Student: The target is a transmembrane protein from Alphaproteobacteria, possibly just one domain of it: MAAASSGQTTAQAVHAFWFEEATPEQWFVRDRAFDRAISERFGAAHQAACEARLDDWQATARGALALILLLDQFSRNIYRDDARAFAQDVLALEAAKQALARSFDQHRPDREKAFFYMPFMHSENLTVQEQSVALFKANQPASDNLRYAIEHHEIIAQFGRFPHRNQVLGRPSTPEEIAFLDAGGFNP

The starting nanobody, numbered sequentially along its chain, is: EVQLLESGGGLVQPGGSLRLSCAASGRLSRFGTLAWFRQAPGKERELVSEIPGGGSIKYADSVKGRFTISRDNSKNTLYLQMNSLKPEDTAVYYCNAARNYGDESYDYWGQGTLVTVSS

The predicted pose of the binder on its target:
């Protein structure tokens, strides 16, 4: 394969950005400069991932994780308040399932393991949410990530969907979902 | 539903000052990022200043040294102190609060308050 052309993103660049340049707070708290950096530096790679043009990244654990990050996490950074934030969740989940089938998560640091499992936690399917909880319980039982996975599962068990996505997805909220959101959602 | 309500806009002469307030209906401490945006006639909405959940307060270059963002969690209020106002600061100013639901963020916006700086 020829050397990467000017502007072509590598799996290593995605991995280094997320785990070495970013802070854990930037992963979970809105930071507009962080989002802009992702869109500017990785927008082309994100598009390639969405078009299934980066499947060869799945040959290694680091590459598979970088692909999952593009589809699952970077979609959310690039598309705030936009249904496209969630448009790649099915592809991200499939990439995660393939990575786990090859045990790509098993010898990675805990912070990397979490992102192999996040696509399961983002699903509005109750069975997938049960898989999410099982993965975090088996692999990170003492972490805050297990608590978050349980909270996501409980929301899907209660509503069948994530109410905070309703407005962006054009889904009318039920009175119970409105009450949930008004009480603060995840952390009333 | 979280509601944000701005106040304190008005007409001011160049070099003057205004203090904008944004009252939140929910606990302001629950938001990850608080911000002021503005939109001048014929222009896109732009970030003026933000208090991120972590890291340093940020200001647009055009307002550094003149504007100060602050918050009072006990009053559920976000403020923007605007000093040394210029005609270029004329805009509708919007309060913004980003709520985090796990790694998903959702923005809430106020209705806006008009600031006019006229010589």
């Amino acid at each position: 394969m020829a050397a990467a052309s000017s502007g072509q993103t590598t799996a290593q660049a995605v991995h280094a950005f997320w785990f070495e340049e970013a802070t854990p707070e930037q992963w979970f708290v809105r930071d507009r400069a962080f989002d802009r950096a992702i869109s500017e530096r990785f927008g082309a790679a994100h598009q390639a991932a969405c078009e299934a043009r980066l499947d060869d990244w799945q040959a290694t654990a680091r590459g598979a994780l970088a692909l999952i990050l593009l589809l699952d996490q970077f979609s959310r950074n690039i598309y705030r308040d936009d249904a496209r934030a969630f448009a790649q969740d099915v592809l991200a989940l499939e990439a995660a399932k393939q990575a786990l089938a090859r045990s790509f998560d098993q010898h990675r640091p805990d912070r990397e393991k979490a992102f192999f499992y996040m696509p399961f936690m983002h699903s509005e399917n109750l069975t997938v949410q049960e898989q999410s909880v099982a993965l975090f319980k088996a692999n990170q039982p003492a972490s805050d990530n297990l608590r978050y996975a349980i909270e996501h599962h409980e929301i899907i068990a209660q509503f069948g969907r994530f109410p905070h996505r309703n407005q962006v997805l054009g889904r009318p909220s039920t009175p119970e979902e409105i009450a949930f959101l008004d009480a603060g959602g995840f952390n009333p | 539903e979280v509601q944000l309500l701005e106040s304190g806009g008005g007409l001011v002469q160049p070099g003057g000052s205004l203090r904008l307030s944004c009252a939140a209906s929910g606990r302001l401490s629950r938001f990850g990022t608080l911000a002021w945006f503005r939109q001048a006639p014929g222009k896109e909405r732009e970030l003026v200043s933000e208090i991120p959940g972590g890291g340093s307060i940020k200001y647009a270059d055009s307002v550094k040294g003149r504007f100060t963002i602050s918050r009072d969690n006990s009053k559920n209020t976000l403020y923007l102190q605007m000093n040394s106002l210029k005609p270029e600061d004329t805009a509708v100013y919007y309060c913004n609060a980003a709520r985090n639901y796990g790694d998903e963020s959702y923005d809430y916006w106020g209705q806006g308050t008009l600031v006019t700086v006229s010589s």

Tutor: Every structure and every change in binding here is a prediction, not a measurement.

Student: The first trial is E50G. The binder's E50, in CDR2, forms a salt bridge with target R32 but lies near the like charge of D31. How does the swap change affinity?

Tutor: Probably lowers it. The variant has no reliable predicted pose, so the starting design remains the current lead. Losing the salt bridge may cost more than easing the repulsion saves.

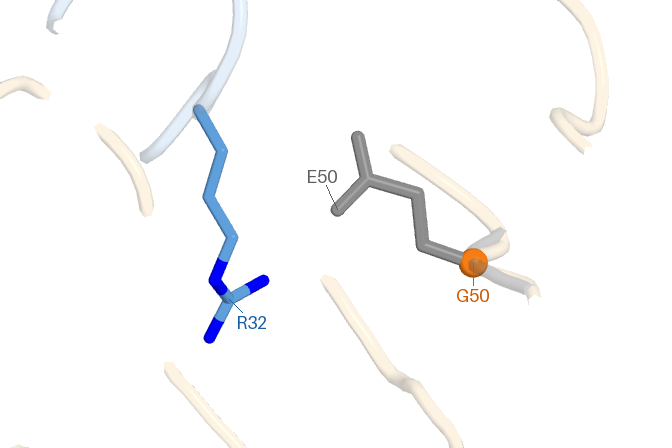
E50G overlaid on the earlier pose near target R32, with the old side chain gray, the new residue orange and the target blue. The close-ups each come from a single predicted structure, whose polar contacts are dashed; only those that persist from model to model count as bonds in the text.

Student: In CDR3, E104 makes salt bridges with target R76 and R165, hydrogen-bonds to H164 and rests against F86. Is E104D an upgrade?

Tutor: No, a predicted downgrade, with no dependable pose. Aspartate keeps the charge but is one carbon shorter, so it may not reach the same partners.

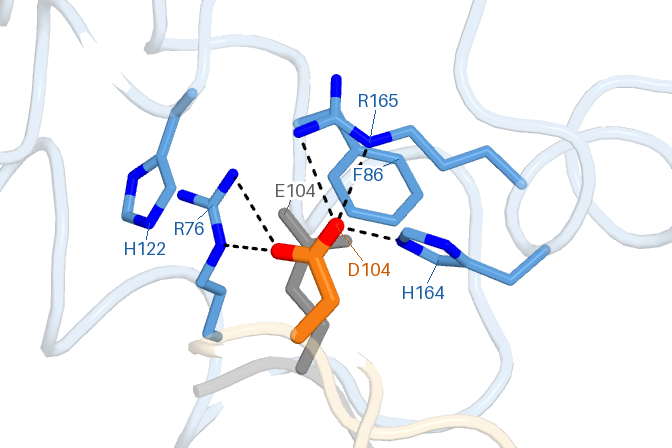
E104D with target R76, F86, H164 and R165.

Student: D107, also in CDR3, pairs with target R30 and R32, and its backbone hydrogen-bonds to D81, a nearby like charge. Does D107K leave binding intact?

Tutor: No, it is predicted to impair binding, and the docking becomes uncertain. Lysine might suit D81, but it would probably repel the arginines that aspartate attracts.

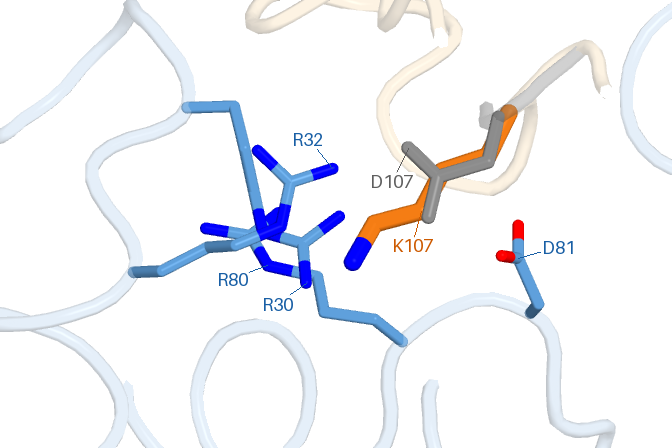
D107K overlaid on the earlier pose, with target R30, R32 and D81.

Student: The binder's own R30, in CDR1, hydrogen-bonds to the backbone of target P188, while S105 in CDR3 lies against target R30. How does R30G/S105Y change affinity?

Tutor: Probably lowers it, and no convincing pose emerges. The lost hydrogen bond or crowding by tyrosine could be responsible, but this trial cannot separate them.

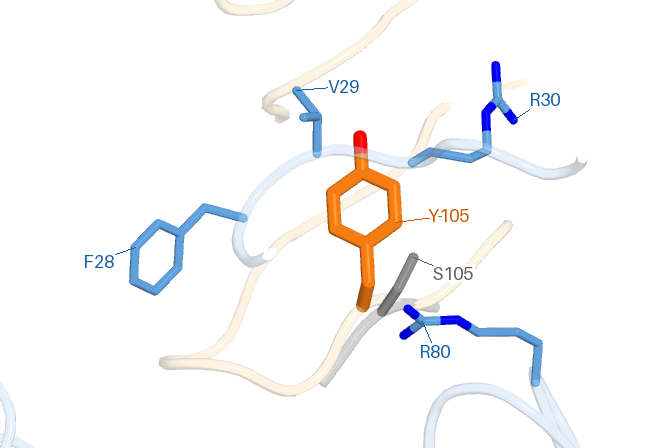
S105Y with target F28, V29, R30 and R80.

Student: Back to E104, the partner of target R76 and R165. Is E104R an upgrade?

Tutor: No, the prediction is a downgrade, without a settled pose. A positive side chain is presumably unwelcome among those arginines.

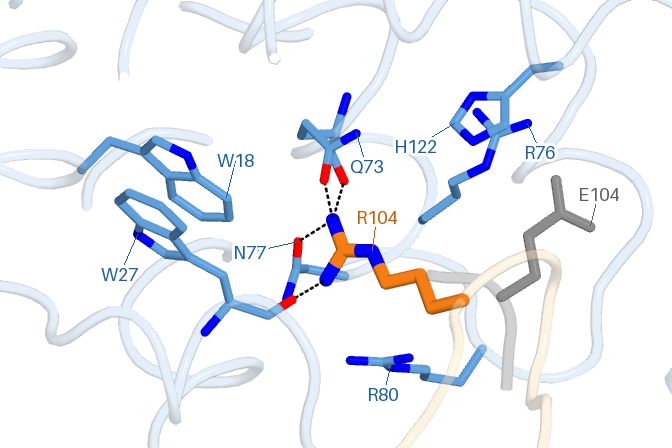
E104R with target Q73, R76, N77 and R80.

Student: Does E104N, a neutral replacement for that same salt-bridging glutamate, leave binding intact?

Tutor: No, predicted binding suffers, and the placement is again unreliable. Asparagine can hydrogen-bond but is shorter and uncharged. Together, the swaps at 104 suggest that this site needs both negative charge and reach.

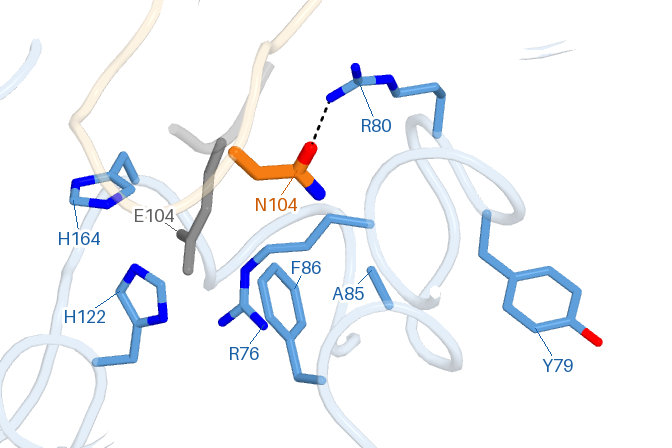
E104N with target R76, R80, F86 and H164.

Student: N96, at the base of CDR3, hydrogen-bonds to target R32. How does N96K change affinity?

Tutor: Probably lowers it. There is no trustworthy pose to inspect, but lysine cannot accept a hydrogen bond from arginine and would bring positive charge beside it.

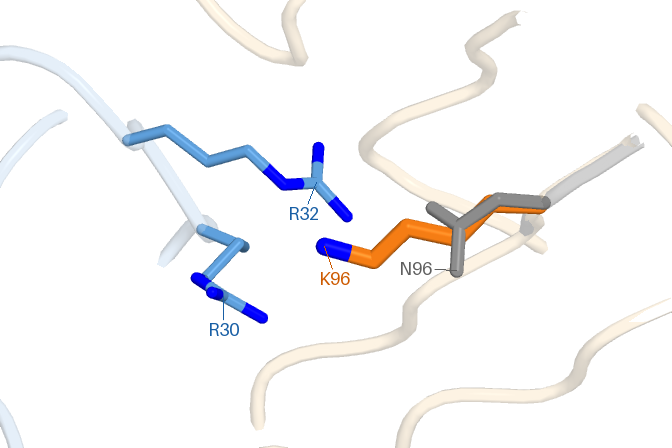
N96K overlaid on the earlier pose, with target R30 and R32.

Student: A35 in CDR1 only grazes target R32, and G102 in CDR3 brushes F28, H152 and F186. Is A35L/G102N an upgrade?

Tutor: No, a computed downgrade with an uncertain pose, so the starting design is still the current lead. Leucine may crowd its neighbors, or asparagine may suit its aromatic surroundings poorly. Neither swap can be blamed individually.

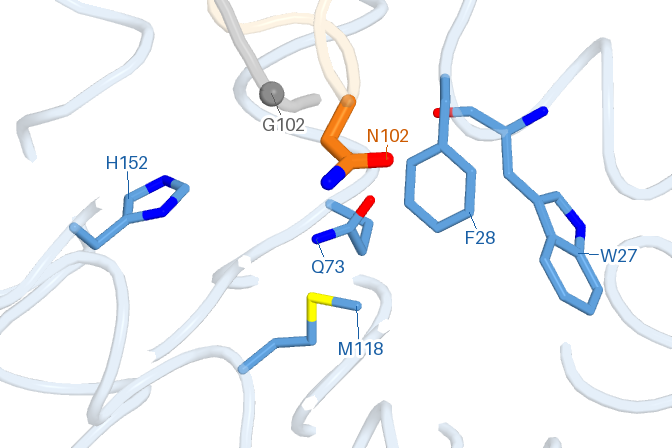
G102N overlaid on the earlier pose, with target W27, F28, M118 and H152.

Student: K58 in CDR2 forms a salt bridge with target D31. Does K58S leave binding intact?

Tutor: Yes, and it greatly improves predicted binding, making this the current lead. S58 itself has no lasting target contact. Instead, binder E50 gains a salt bridge to target R30 and a hydrogen bond to the R32 backbone, and binder P52 settles against D31. Some contacts go, including the hydrogen bond from binder N96 to R32. Removing the lysine may let this loop of the target sit more favorably, so a salt bridge is not always worth keeping.

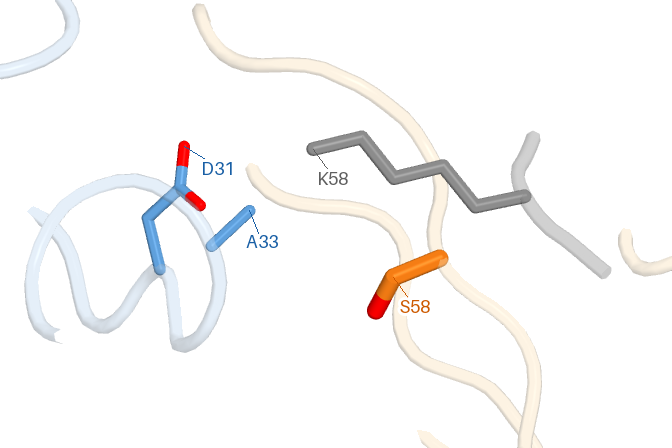
K58S with target D31 and A33.

Student: G55, also in CDR2, makes only glancing contact with target D31. How does adding G55L change affinity?

Tutor: Probably raises it, and the swap joins K58S in the current lead. Leucine lies against target E25, Q26, V29 and D31. It likely fills space that glycine leaves empty, covering the valine and the carbon portions of the polar side chains.

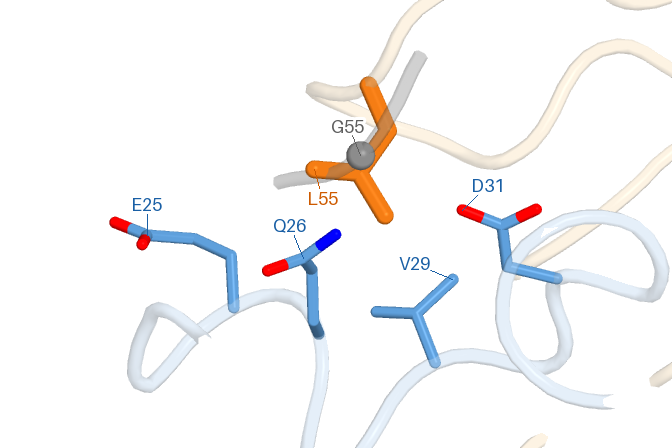
G55L with target E25, Q26, V29 and D31.

Student: In the current lead, G102 just skims target F28. Is G102Y an upgrade?

Tutor: Yes, a predicted upgrade, and it is carried forward. Tyrosine nestles among target F28, M118, M121, Y148 and H152 and hydrogen-bonds to N145. A large ring with a polar tip seems well matched to this pocket of aromatics and methionines. The earlier asparagine would offer much less surface, though its pairing with A35L clouds the comparison.

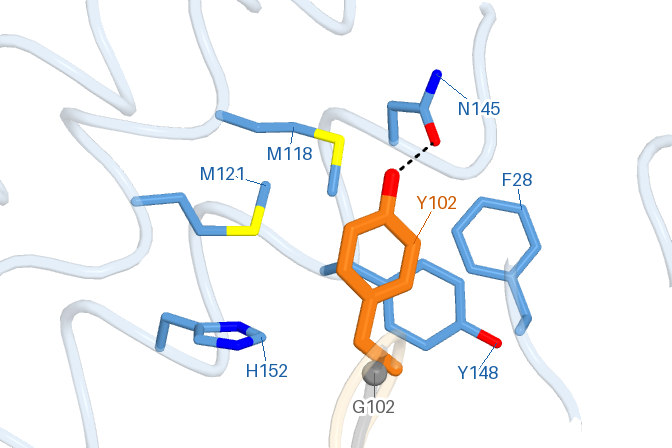
G102Y with target F28, M118, M121, N145, Y148 and H152.

Student: G53 in CDR2 lightly touches target E25 and V29. D103 in CDR3 rests on F28, M118 and H122 and hydrogen-bonds to Q73 and H122, close to the negative D72. Does G53R/D103S leave binding intact?

Tutor: Yes, and the prediction improves, so both swaps enter the current lead. R53 hardly meets V29, whereas S103, counting its backbone, hydrogen-bonds to target Q73, N77 and R80. The pose shifts too: framework R45 pairs with target D81, and binder R30 leaves P188. A small neutral residue may fit this polar site while avoiding repulsion from D72, but neither swap appears alone, so the credit belongs to the pair.

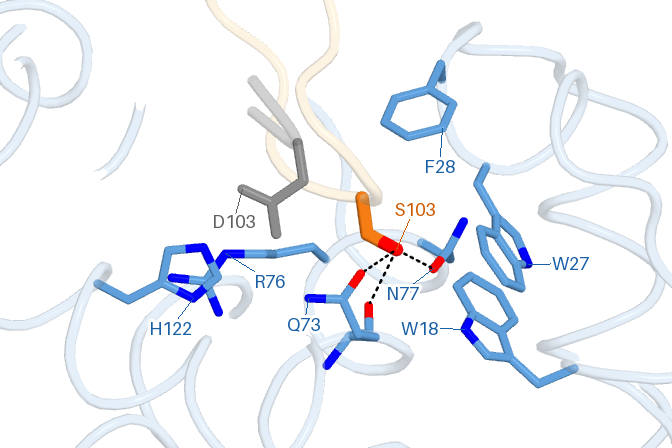
D103S with target F28, Q73, R76, N77 and H122.

Student: Y108, at the end of CDR3, rests on target G184 and hydrogen-bonds to its backbone. How does Y108R change affinity?

Tutor: Probably leaves it about unchanged, so the current lead keeps tyrosine. Arginine hydrogen-bonds to the backbone of target L181 and forms a salt bridge with D182. This looks like an exchange of contacts of similar worth.

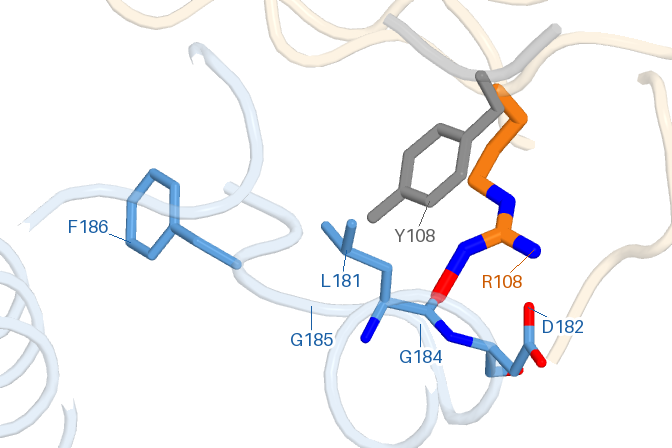
Y108R with target L181, D182 and G184.

Student: P52 in CDR2 sits against target D31, and Y108 still lies on G184. Is P52F/Y108T an upgrade?

Tutor: No, a large predicted downgrade, leaving no credible pose. Phenylalanine could crowd D31 or reshape CDR2, and threonine may be too short to reach the target. Tolerance of the long arginine at 108 does not tell us which swap is at fault.

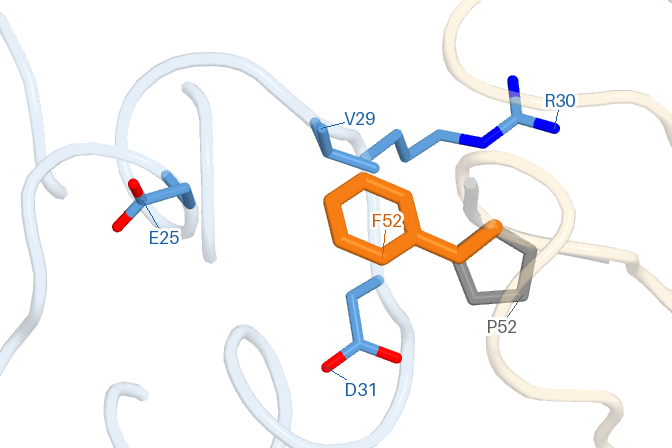
P52F overlaid on the earlier pose, with target V29, R30 and D31.

Student: Y101 in CDR3 now contacts target M121, Y148, H152 and F186 and hydrogen-bonds to N145. Does Y101H leave binding intact?

Tutor: Yes, essentially untouched in the prediction, and the current lead stays. Histidine gives up H152 and the N145 bond, but keeps M121, Y148 and F186 and adds P188. Ring packing may matter more here than that hydrogen bond.

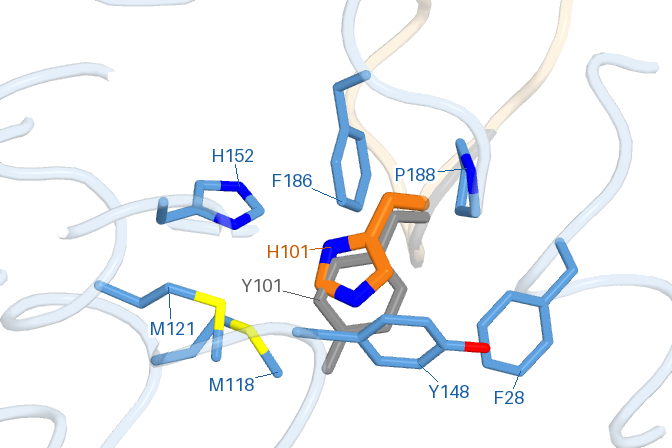
Y101H with target M121, Y148, H152, F186 and P188.

Student: R99 in CDR3 lies along target N187 and P188, hydrogen-bonding to N187. How does R99Q change affinity?

Tutor: Probably leaves it much the same, so the swap is not kept. Glutamine still touches P188, and binder R30 takes over the bond to N187, which may make up for the loss.

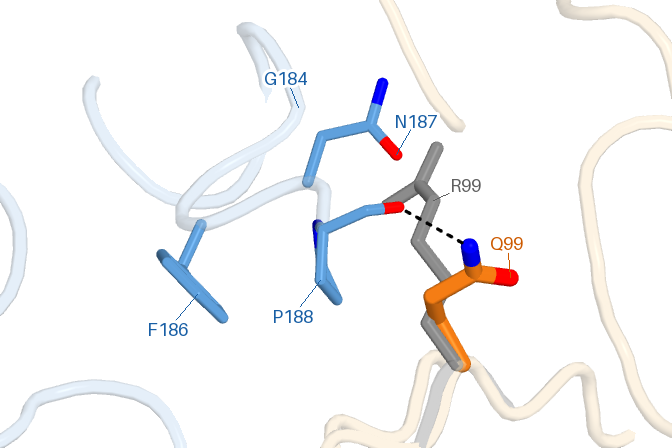
R99Q with target F186, N187 and P188.

Student: T33 in CDR1 presses against target R30 and hydrogen-bonds to its backbone. Is T33S an upgrade?

Tutor: No, a steep downgrade in predicted binding. Serine still touches and hydrogen-bonds to R30, but binder F37 loses that residue, and the salt bridge between binder R45 and target D81 disappears. Other contacts form, so these changes do not fully explain the size of the drop. Threonine's methyl group may help hold the local arrangement in place.

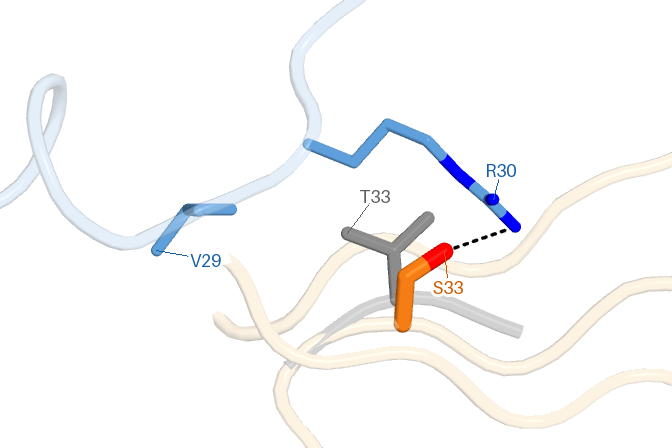
T33S with target V29 and R30.

Student: Which design comes out best overall, and what does this target want from a binder?

Tutor: The best carries G53R/G55L/K58S/G102Y/D103S. It is predicted to bind far better than the start, with a confidently modelled interface: EVQLLESGGGLVQPGGSLRLSCAASGRLSRFGTLAWFRQAPGKERELVSEIPRGLSISYADSVKGRFTISRDNSKNTLYLQMNSLKPEDTAVYYCNAARNYYSESYDYWGQGTLVTVSS

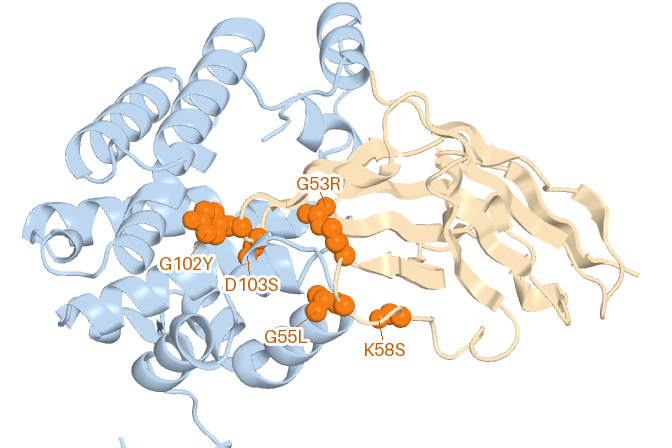
The whole final complex, with the target pale blue, the binder pale orange and side chains that differ from the start as orange spheres.

Tutor: The predictions favor a CDR3 that combines aromatic packing with well-placed polar groups. Binder Y101 and Y102 cover the target's aromatic and methionine-rich pocket, with Y102 finally resting against W27, F28, F115 and M118. Histidine also serves at 101. The small, neutral S103 fits beside target Q73 and N77, though its support comes only alongside R53. Position 104 calls for glutamate, long and negative enough to engage target R76 and R165.

Around the target's R30 to R32 loop, the predictions favor acidic E50 and D107, neutral N96 and threonine at 33, all engaging target R30 in the final model. They also favor leucine at 55 against D31 and serine over lysine at 58. Binder positions 99 and 108 have some latitude, accepting glutamine and arginine respectively.

The changes they disfavor are positive charge at binder positions 96, 104 or 107, removal of the acid at 50, and even small trims such as E104D and T33S.